The binder covers a mostly helical surface of a DUF2017 domain-containing protein from Microbacterium. Nonpolar patches there lie among arginines and acidic side chains, beside a loop carrying a proline and a tyrosine. All structures and binding effects here are computed predictions, not measurements.

Target sequence: MNDRIVLVPLARLEGRHLAGLVDEFVALLTDTASDANDPGLDRLTPEAYPDDAEASAEFSRATADDLLDRRAADARTVRAALQRFVDGEGEGEDLDPLDVVIDERELDAWLRTLTALRLVIATRLSVADGVDPHDHEDPRFGVYDWLGYRLDGLIEAADARDL

Starting binder sequence: MKEEKNLNELIRDLRLYKIEVEEYVDVFLDKIKDPELRQELRDKLYHYVDVFFARLRKLAKEGKIDPESVVSAFQKLLEKVFELVKKAA

This is the structural model for those sequences.
Amino acid sequence: MNDRIVLVPLARLEGRHLAGLVDEFVALLTDTASDANDPGLDRLTPEAYPDDAEASAEFSRATADDLLDRRAADARTVRAALQRFVDGEGEGEDLDPLDVVIDERELDAWLRTLTALRLVIATRLSVADGVDPHDHEDPRFGVYDWLGYRLDGLIEAADARDL
Amino acid sequence: MKEEKNLNELIRDLRLYKIEVEEYVDVFLDKIKDPELRQELRDKLYHYVDVFFARLRKLAKEGKIDPESVVSAFQKLLEKVFELVKKAA
Repeated sequence: MNDRIVLVPLARLEGRHLAGLVDEFVALLTDTASDANDPGLDRLTPEAYPDDAEASAEFSRATADDLLDRRAADARTVRAALQRFVDGEGEGEDLDPLDVVIDERELDAWLRTLTALRLVIATRLSVADGVDPHDHEDPRFGVYDWLGYRLDGLIEAADARDL
Repeated sequence: MKEEKNLNELIRDLRLYKIEVEEYVDVFLDKIKDPELRQELRDKLYHYVDVFFARLRKLAKEGKIDPESVVSAFQKLLEKVFELVKKAA
């Protein structure tokens, strides 16, 4: 009863690809040489105090480093669950399914991580000026949509958990 | 069809905003050293957040709120949470 899990079948190549994306995201969050003003990271949530720059700055100072640490911890939780795809666990070809095993207590880490990945991708796509992630056949657009599809399933699981 | 997609996206956004507010609550509460006060505030703030987002979900399903209003409501909620925690610290 209290050890509930969620099984998410992924193609083996999908799991390896996602693990790589999460690795890149962890590097982005922890790289001391990276620009802390990465537009994708700054847009994970709407800014508090949109009409008061001093209050907005105070809010940001109170939260920013702790949020980055928490996002990195979330991403590492997600990455750990994907290790079986990197190790080539069991037998299978790239299109064969392998389950991600997700503890229900870790669902929020998954939701935050996949949301952040989508935002980073969307921001990078919009740097190409006026690109709508939904309206193009760009391969990056395909990853963006795929993450959205996976998020919808995880949201259903989180809603079921909370009943 | 297009209206259903917009509603589904709004419901997704509300769910994701809720977990983001809860993250901010936890970040703020970690700064409170008294464990009894921290737990009491956590319980009250999480309950307030639950009620707040349940109301927004209801309004969204009834077609009575738009994405701009959701963003504004989210920003005001963050501000209120921050002010309450500052008073408690």

The 89-residue binder meets this surface with its first and third helices. Each candidate makes two substitutions in the parent sequence, the best design so far.

## Candidate 1: positions 17 and 26

The variant with tyrosine 17 to serine and aspartate 26 to tryptophan is predicted to bind far less strongly. In the parent, Tyr17 rests on the target's Pro46, and Asp26 only grazes the target's Arg70. The model cannot place the variant reliably, so the cause is unclear. The parent stays.

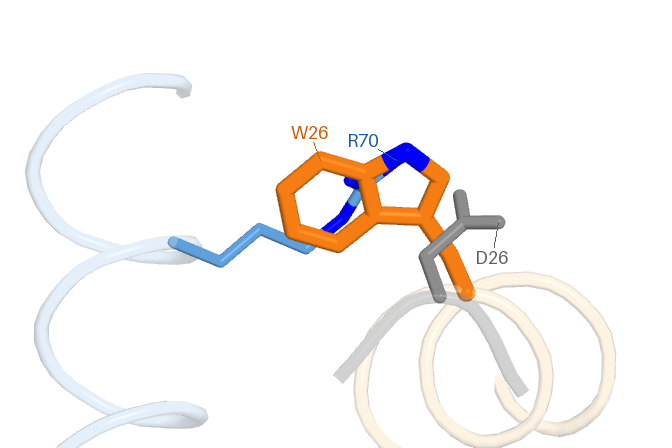
Aspartate 26 to tryptophan near the target's Arg70, with the old side chain gray, the new one orange and target residues blue. In every panel, a dashed line is a polar contact in that particular model; some don't hold up in repeat predictions, and the text doesn't count them.

## Candidate 2: positions 27 and 79

By the model's reckoning, valine 27 to isoleucine with glutamate 79 to aspartate gives a weaker binder. Ile27 keeps valine's contacts with the target's Thr63, Asp66, Leu67 and Arg70. The shorter Asp79 still hydrogen-bonds to the target's Tyr49, but gives up the bond to its backbone and a contact with neighboring Ala48. That reduced reach may explain the loss, and the pair is dropped.

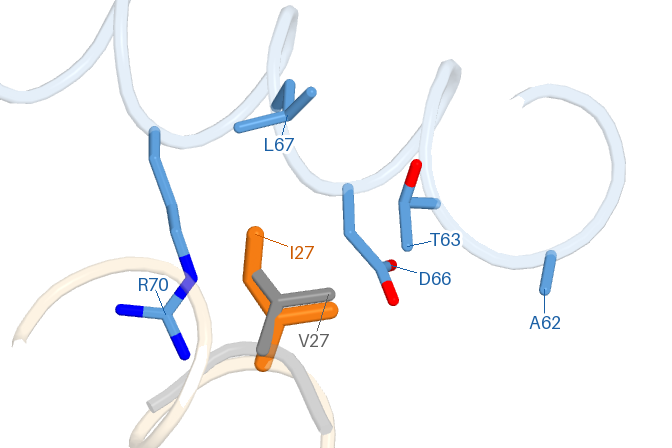
Valine 27 to isoleucine among the target's Thr63, Asp66, Leu67 and Arg70.

## Candidate 3: positions 74 and 83

Relative to the parent sequence, phenylalanine 74 to valine and glutamate 83 to glycine make a far poorer predicted binder, with no dependable pose. Phe74 normally covers the target's Thr45 and Pro46, while Glu83 hydrogen-bonds to its Tyr49. Shrinking both plausibly loosens the third helix from this loop, and neither is kept.

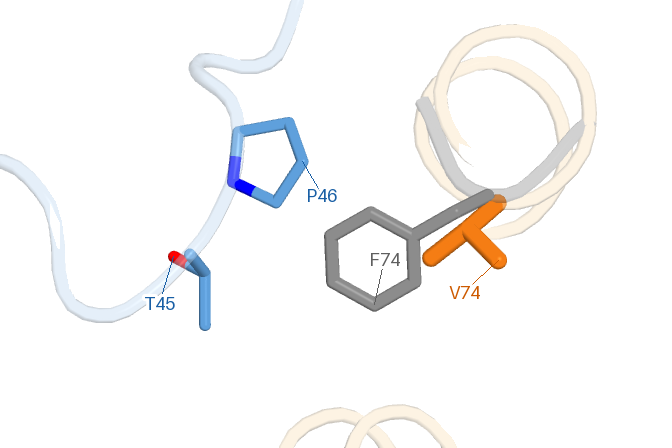
Phenylalanine 74 to valine by the target's Thr45 and Pro46, with the variant laid onto the parent's pose.

## Candidate 4: positions 16 and 17

The variant with leucine 16 to aspartate and tyrosine 17 to serine is expected to bind much less strongly. Leu16 lies against the target's Thr115 and Ile155, where a short, charged side chain could be costly to bury. Serine also removes the ring that meets the target's Pro46. No trustworthy pose emerges, and the parent stands.

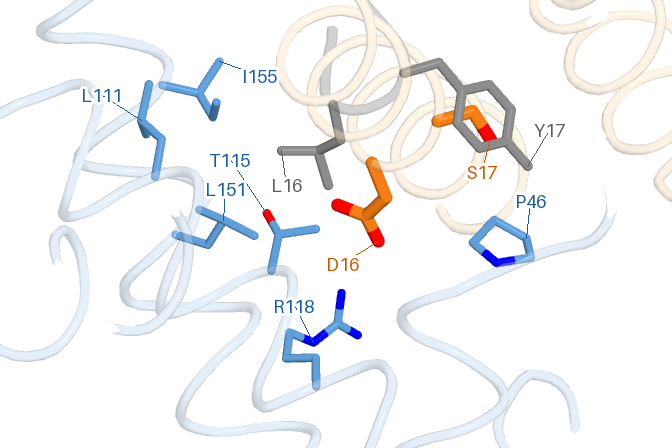
Leucine 16 to aspartate and tyrosine 17 to serine near the target's Pro46, Thr115 and Ile155.

## Candidate 5: positions 20 and 26

As modelled, glutamate 20 to glycine with aspartate 26 to isoleucine gives a far weaker binder whose position is uncertain. Glu20 touches the target's Thr45 and forms a salt bridge with its Arg71. Glycine offers neither interaction and tends to destabilize helices, though Ile26 may share the blame. Both are discarded.

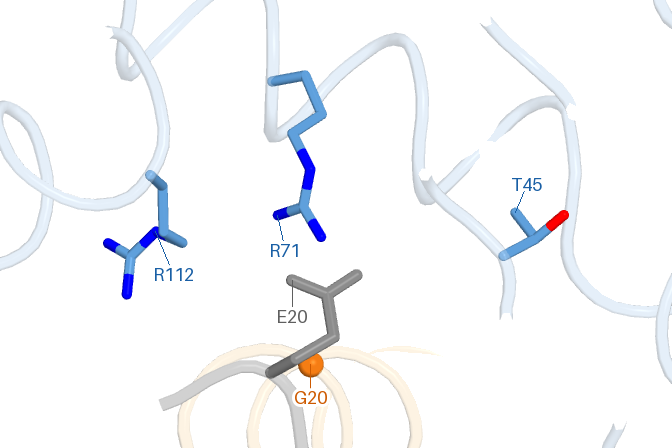
Glutamate 20 to glycine beside the target's Thr45, Arg71 and Arg112.

## Candidate 6: positions 31 and 74

Against the parent, lysine 31 to glutamine and phenylalanine 74 to tryptophan make a poorer predicted binder. Lys31 pairs with the target's Asp66 and hydrogen-bonds to its Ala62 backbone, whereas neutral Gln31 merely brushes that alanine. Trp74, despite its size, keeps the target's Pro46 but loses Thr45. Either loss could matter, and the parent remains.

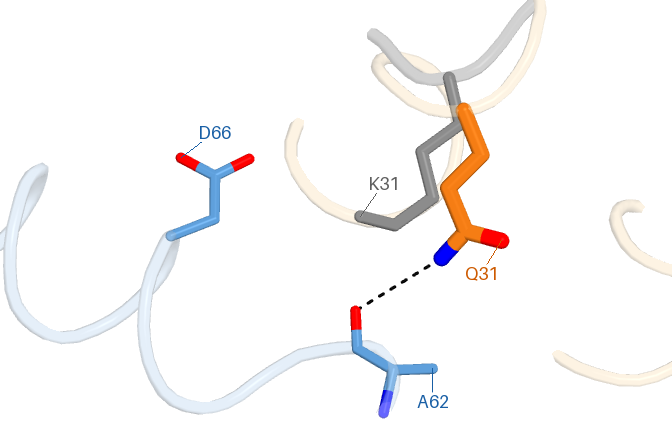
Lysine 31 to glutamine beside the target's Ala62 and Asp66.

## Candidate 7: positions 27 and 28

The variant with valine 27 to isoleucine and phenylalanine 28 to leucine is predicted to bind far more strongly. Ile27 has the same neighbors as valine, while Leu28 keeps the target's Thr63 and lets go of its Phe59. The target's Arg71 trades the binder's Glu20 for Glu23. These contacts do not explain so large a gain, though the smaller leucine may let the helix settle better. This becomes the parent sequence.

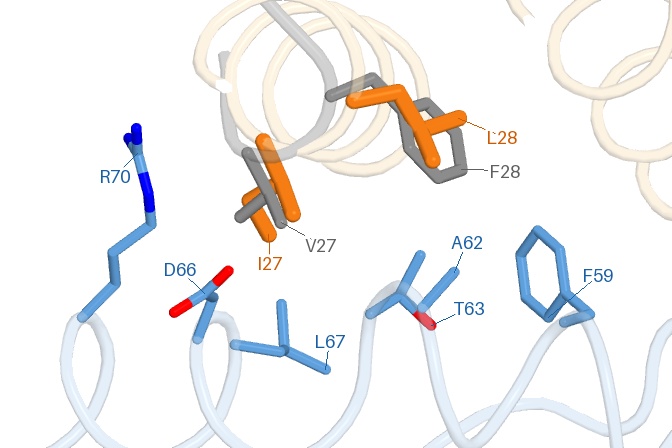
Valine 27 to isoleucine and phenylalanine 28 to leucine near the target's Phe59, Thr63 and Leu67.

## Candidate 8: positions 16 and 19

By the model's reckoning, leucine 16 to valine with isoleucine 19 to leucine gives a stronger binder. Position 16 moves from the target's Ile155 to Thr115, and position 19 from its Arg112 to Asp108 and Leu111. The binder's Arg12 and Arg15 also gain contacts with the target's Leu151 and Ile155, respectively. Better nonpolar fit may outweigh the salt bridges lost by the binder's Asp30 and Lys31. Both substitutions carry forward.

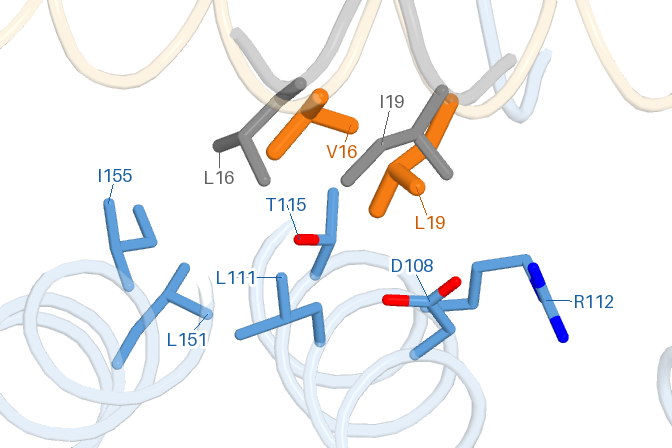
Leucine 16 to valine and isoleucine 19 to leucine near the target's Asp108, Leu111 and Thr115.

## Candidate 9: positions 20 and 28

Relative to the parent sequence, glutamate 20 to methionine and leucine 28 to isoleucine make a much poorer predicted binder. Met20 touches the target's Pro46 in place of glutamate's contacts with Thr45 and Arg71, while the binder's Tyr17 and Val71 lose that proline. Ile28 still meets the target's Thr63, but its branch near the backbone may fit the helix less well. The pair is set aside.

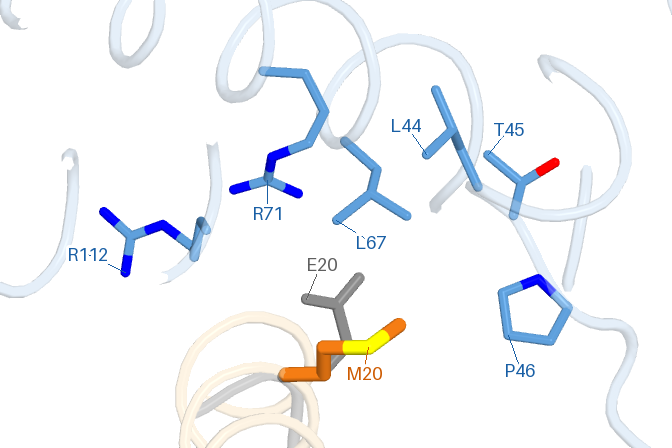
Glutamate 20 to methionine near the target's Thr45, Pro46 and Arg71.

## Candidate 10: positions 78 and 82

The variant with leucine 78 to phenylalanine and phenylalanine 82 to glutamate is computed to bind far less strongly, and has no reliable pose. Leu78 sits on the target's Ala48 and Phe59, and Phe82 spans its Tyr49, Glu58, Phe59 and Ala62. Glutamate would bring charge into this largely nonpolar patch, next to another acid, and Phe78 might crowd it. The parent stays.

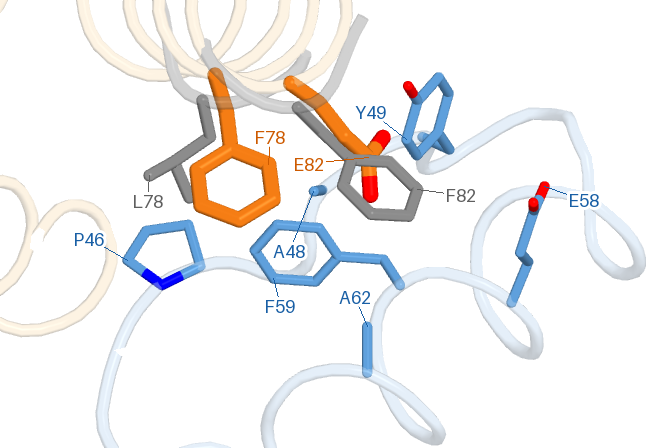
Leucine 78 to phenylalanine and phenylalanine 82 to glutamate near the target's Tyr49, Glu58 and Phe59, with the variant laid onto the parent's pose.

## Candidate 11: positions 2 and 24

In the prediction, lysine 2 to arginine with tyrosine 24 to aspartate gives a far weaker binder that cannot be placed with confidence. Lys2 has no lasting contact with the target, whereas Tyr24 lies against the target's Phe59, Thr63 and Leu67. Swapping that ring for a small acid is the likelier cause. Neither is retained.

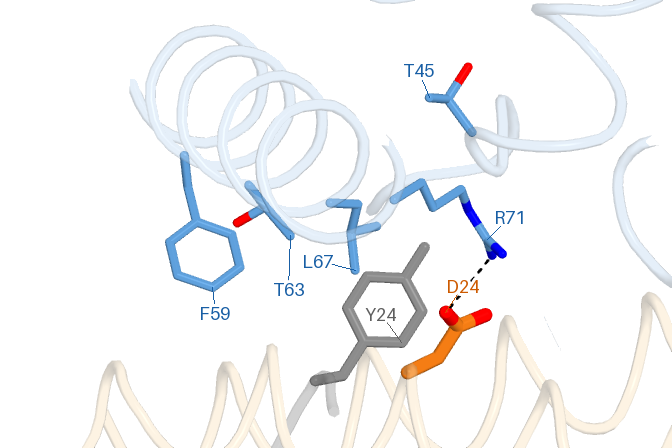
Tyrosine 24 to aspartate by the target's Phe59, Thr63 and Leu67.

## Candidate 12: positions 17 and 23

Compared with the parent, tyrosine 17 to glycine and glutamate 23 to glutamine make a roughly equivalent predicted binder. Gly17 leaves the target's Pro46. Gln23 loses salt bridges to the target's Arg71 and Arg112, but also sheds a like charge near its Asp74. The binder's Asp30 and Lys31 regain their salt bridges, perhaps balancing the losses. Without a clear gain, the parent stands.

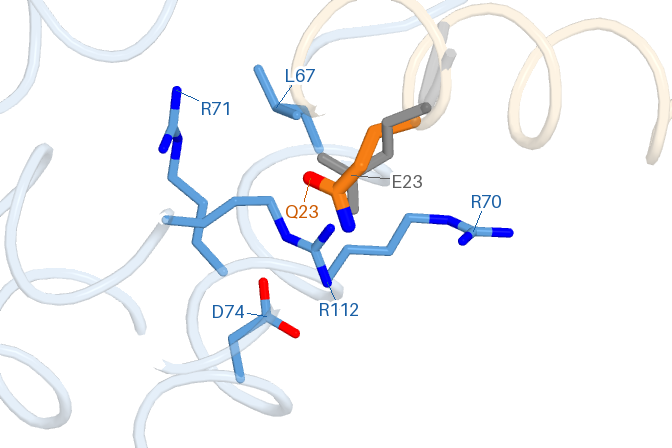
Glutamate 23 to glutamine among the target's Arg70, Arg71, Asp74 and Arg112.

## Candidate 13: positions 75 and 83

The variant with glutamine 75 to glycine and glutamate 83 to leucine is predicted to bind much less strongly. Gln75 lies along the target's Pro46 and Pro50 and hydrogen-bonds to its Glu47 backbone, while Glu83 bonds to its Tyr49. Neither replacement holds a contact, which suggests these polar links help secure the loop. The pair is dropped.

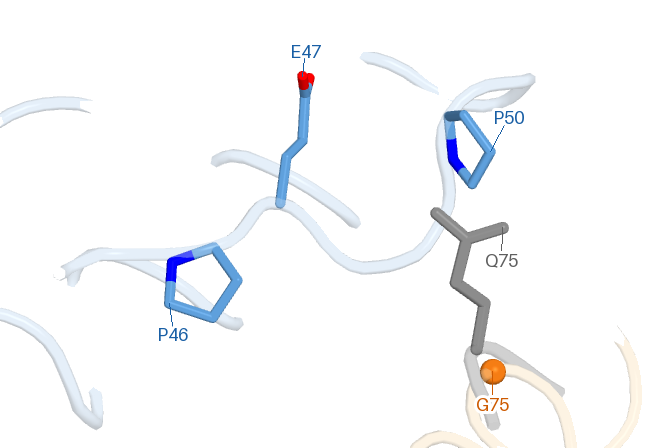
Glutamine 75 to glycine beside the target's Pro46, Glu47 and Pro50.

## Candidate 14: positions 23 and 27

By the model's reckoning, glutamate 23 to isoleucine with isoleucine 27 to aspartate gives a far weaker binder, with no settled pose. The exchange seems to reverse the local chemistry, putting a nonpolar group among the target's arginines and an acid against its Leu67 and Asp66. The parent remains.

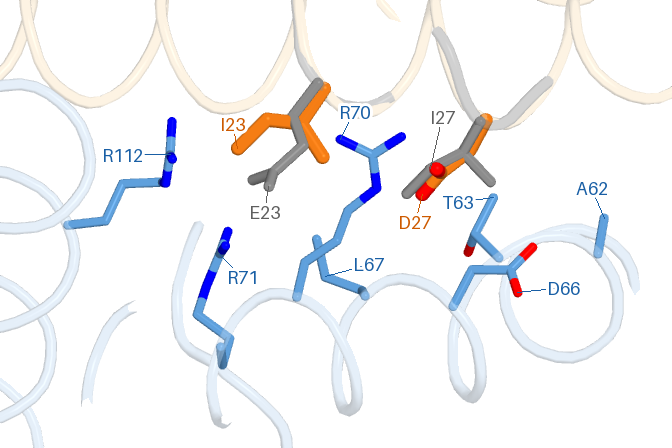
Glutamate 23 to isoleucine and isoleucine 27 to aspartate near the target's Asp66, Leu67 and Arg112, with the variant laid onto the parent's pose.

## Candidate 15: positions 24 and 28

Relative to the parent sequence, tyrosine 24 to leucine and leucine 28 to isoleucine make a poorer predicted binder. Leu24 keeps the target's Thr63 and Leu67 and adds Pro46, but no longer reaches Phe59. Ile28 again touches the target's Thr63. The lost aromatic contact may matter, although Ile28 has now appeared in two setbacks. Neither is kept.

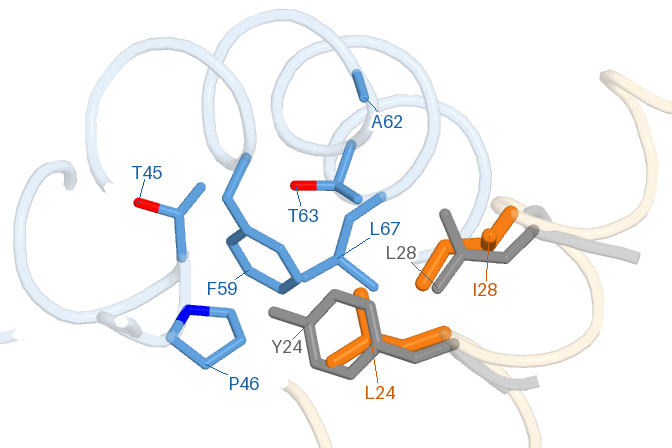
Tyrosine 24 to leucine and leucine 28 to isoleucine near the target's Pro46, Phe59 and Thr63.

## Candidate 16: positions 16 and 20

The variant with valine 16 to lysine and glutamate 20 to tryptophan is expected to bind more strongly. Lys16 keeps the contact with the target's Thr115, and the binder's Lys18 gains a salt bridge to the target's Asp162. Trp20 gives up glutamate's salt bridge but reaches the target's Leu44, Pro46, Leu67 and Leu119. Its broad ring plausibly fills a nonpolar pocket that methionine only skirted, though Lys16 may contribute too. This is the new parent sequence.

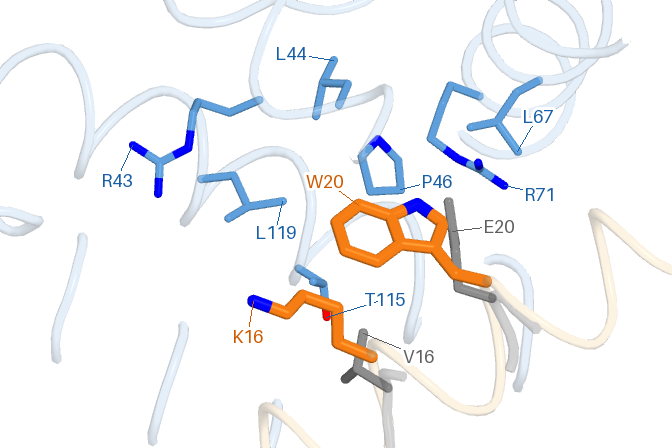
Valine 16 to lysine and glutamate 20 to tryptophan near the target's Leu44, Pro46, Leu67, Thr115 and Leu119.

## Candidate 17: positions 15 and 82

As modelled, arginine 15 to leucine with phenylalanine 82 to proline gives a far weaker binder, and the pose shifts. Leu15 keeps nonpolar contacts but forfeits salt bridges to the target's Asp159 and Asp162. Pro82 loses all of phenylalanine's contacts and may kink the third helix. The parent stays.

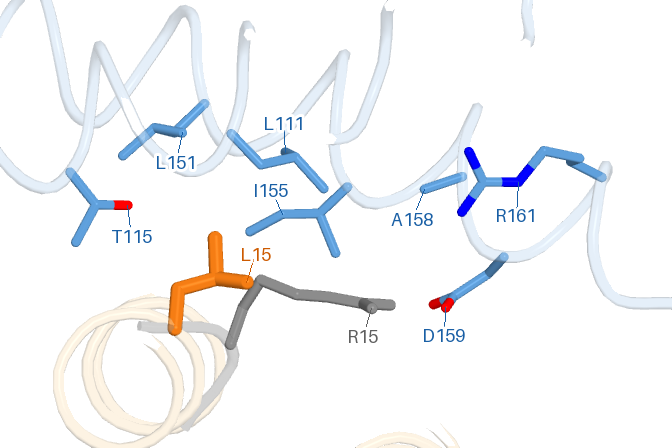
Arginine 15 to leucine near the target's Leu111, Ile155 and Asp159.

## What this target wants

The best design is candidate 16, which adds Lys16, Leu19, Trp20, Ile27 and Leu28 to the start. It is predicted to bind far more strongly than the starting binder, with a confidently modelled interface.

Final binder sequence: MKEEKNLNELIRDLRKYKLWVEEYVDILLDKIKDPELRQELRDKLYHYVDVFFARLRKLAKEGKIDPESVVSAFQKLLEKVFELVKKAA

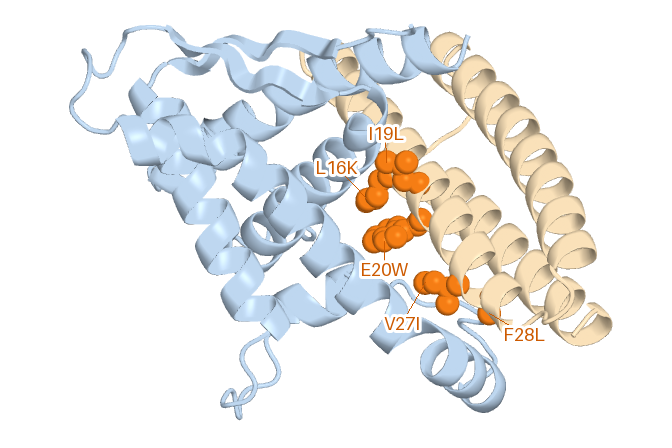
The final complex, with the target pale blue, the binder pale orange and side chains that differ from the start as orange spheres.

Because substitutions come in pairs, each position's share is an inference. On the binder's first helix, the predictions favor a nonpolar core: leucine at 19, tryptophan at 20 reaching the target's leucines, tyrosine at 24 against its Phe59, and isoleucine and leucine at 27 and 28. Around that core, the binder's Arg12 and Arg15 pair with target aspartates. Position 23 accepts glutamate or glutamine, and position 16 accepts leucine, valine or lysine.

On the third helix, the predictions favor keeping Phe74, Leu78 and Phe82 for packing, with Gln75, Glu79 and Glu83 hydrogen-bonding to the target's loop. They argue against acids at binder positions 16, 24, 27 and 82, isoleucine at 28, glycine at 20, 75 or 83, and proline at 82.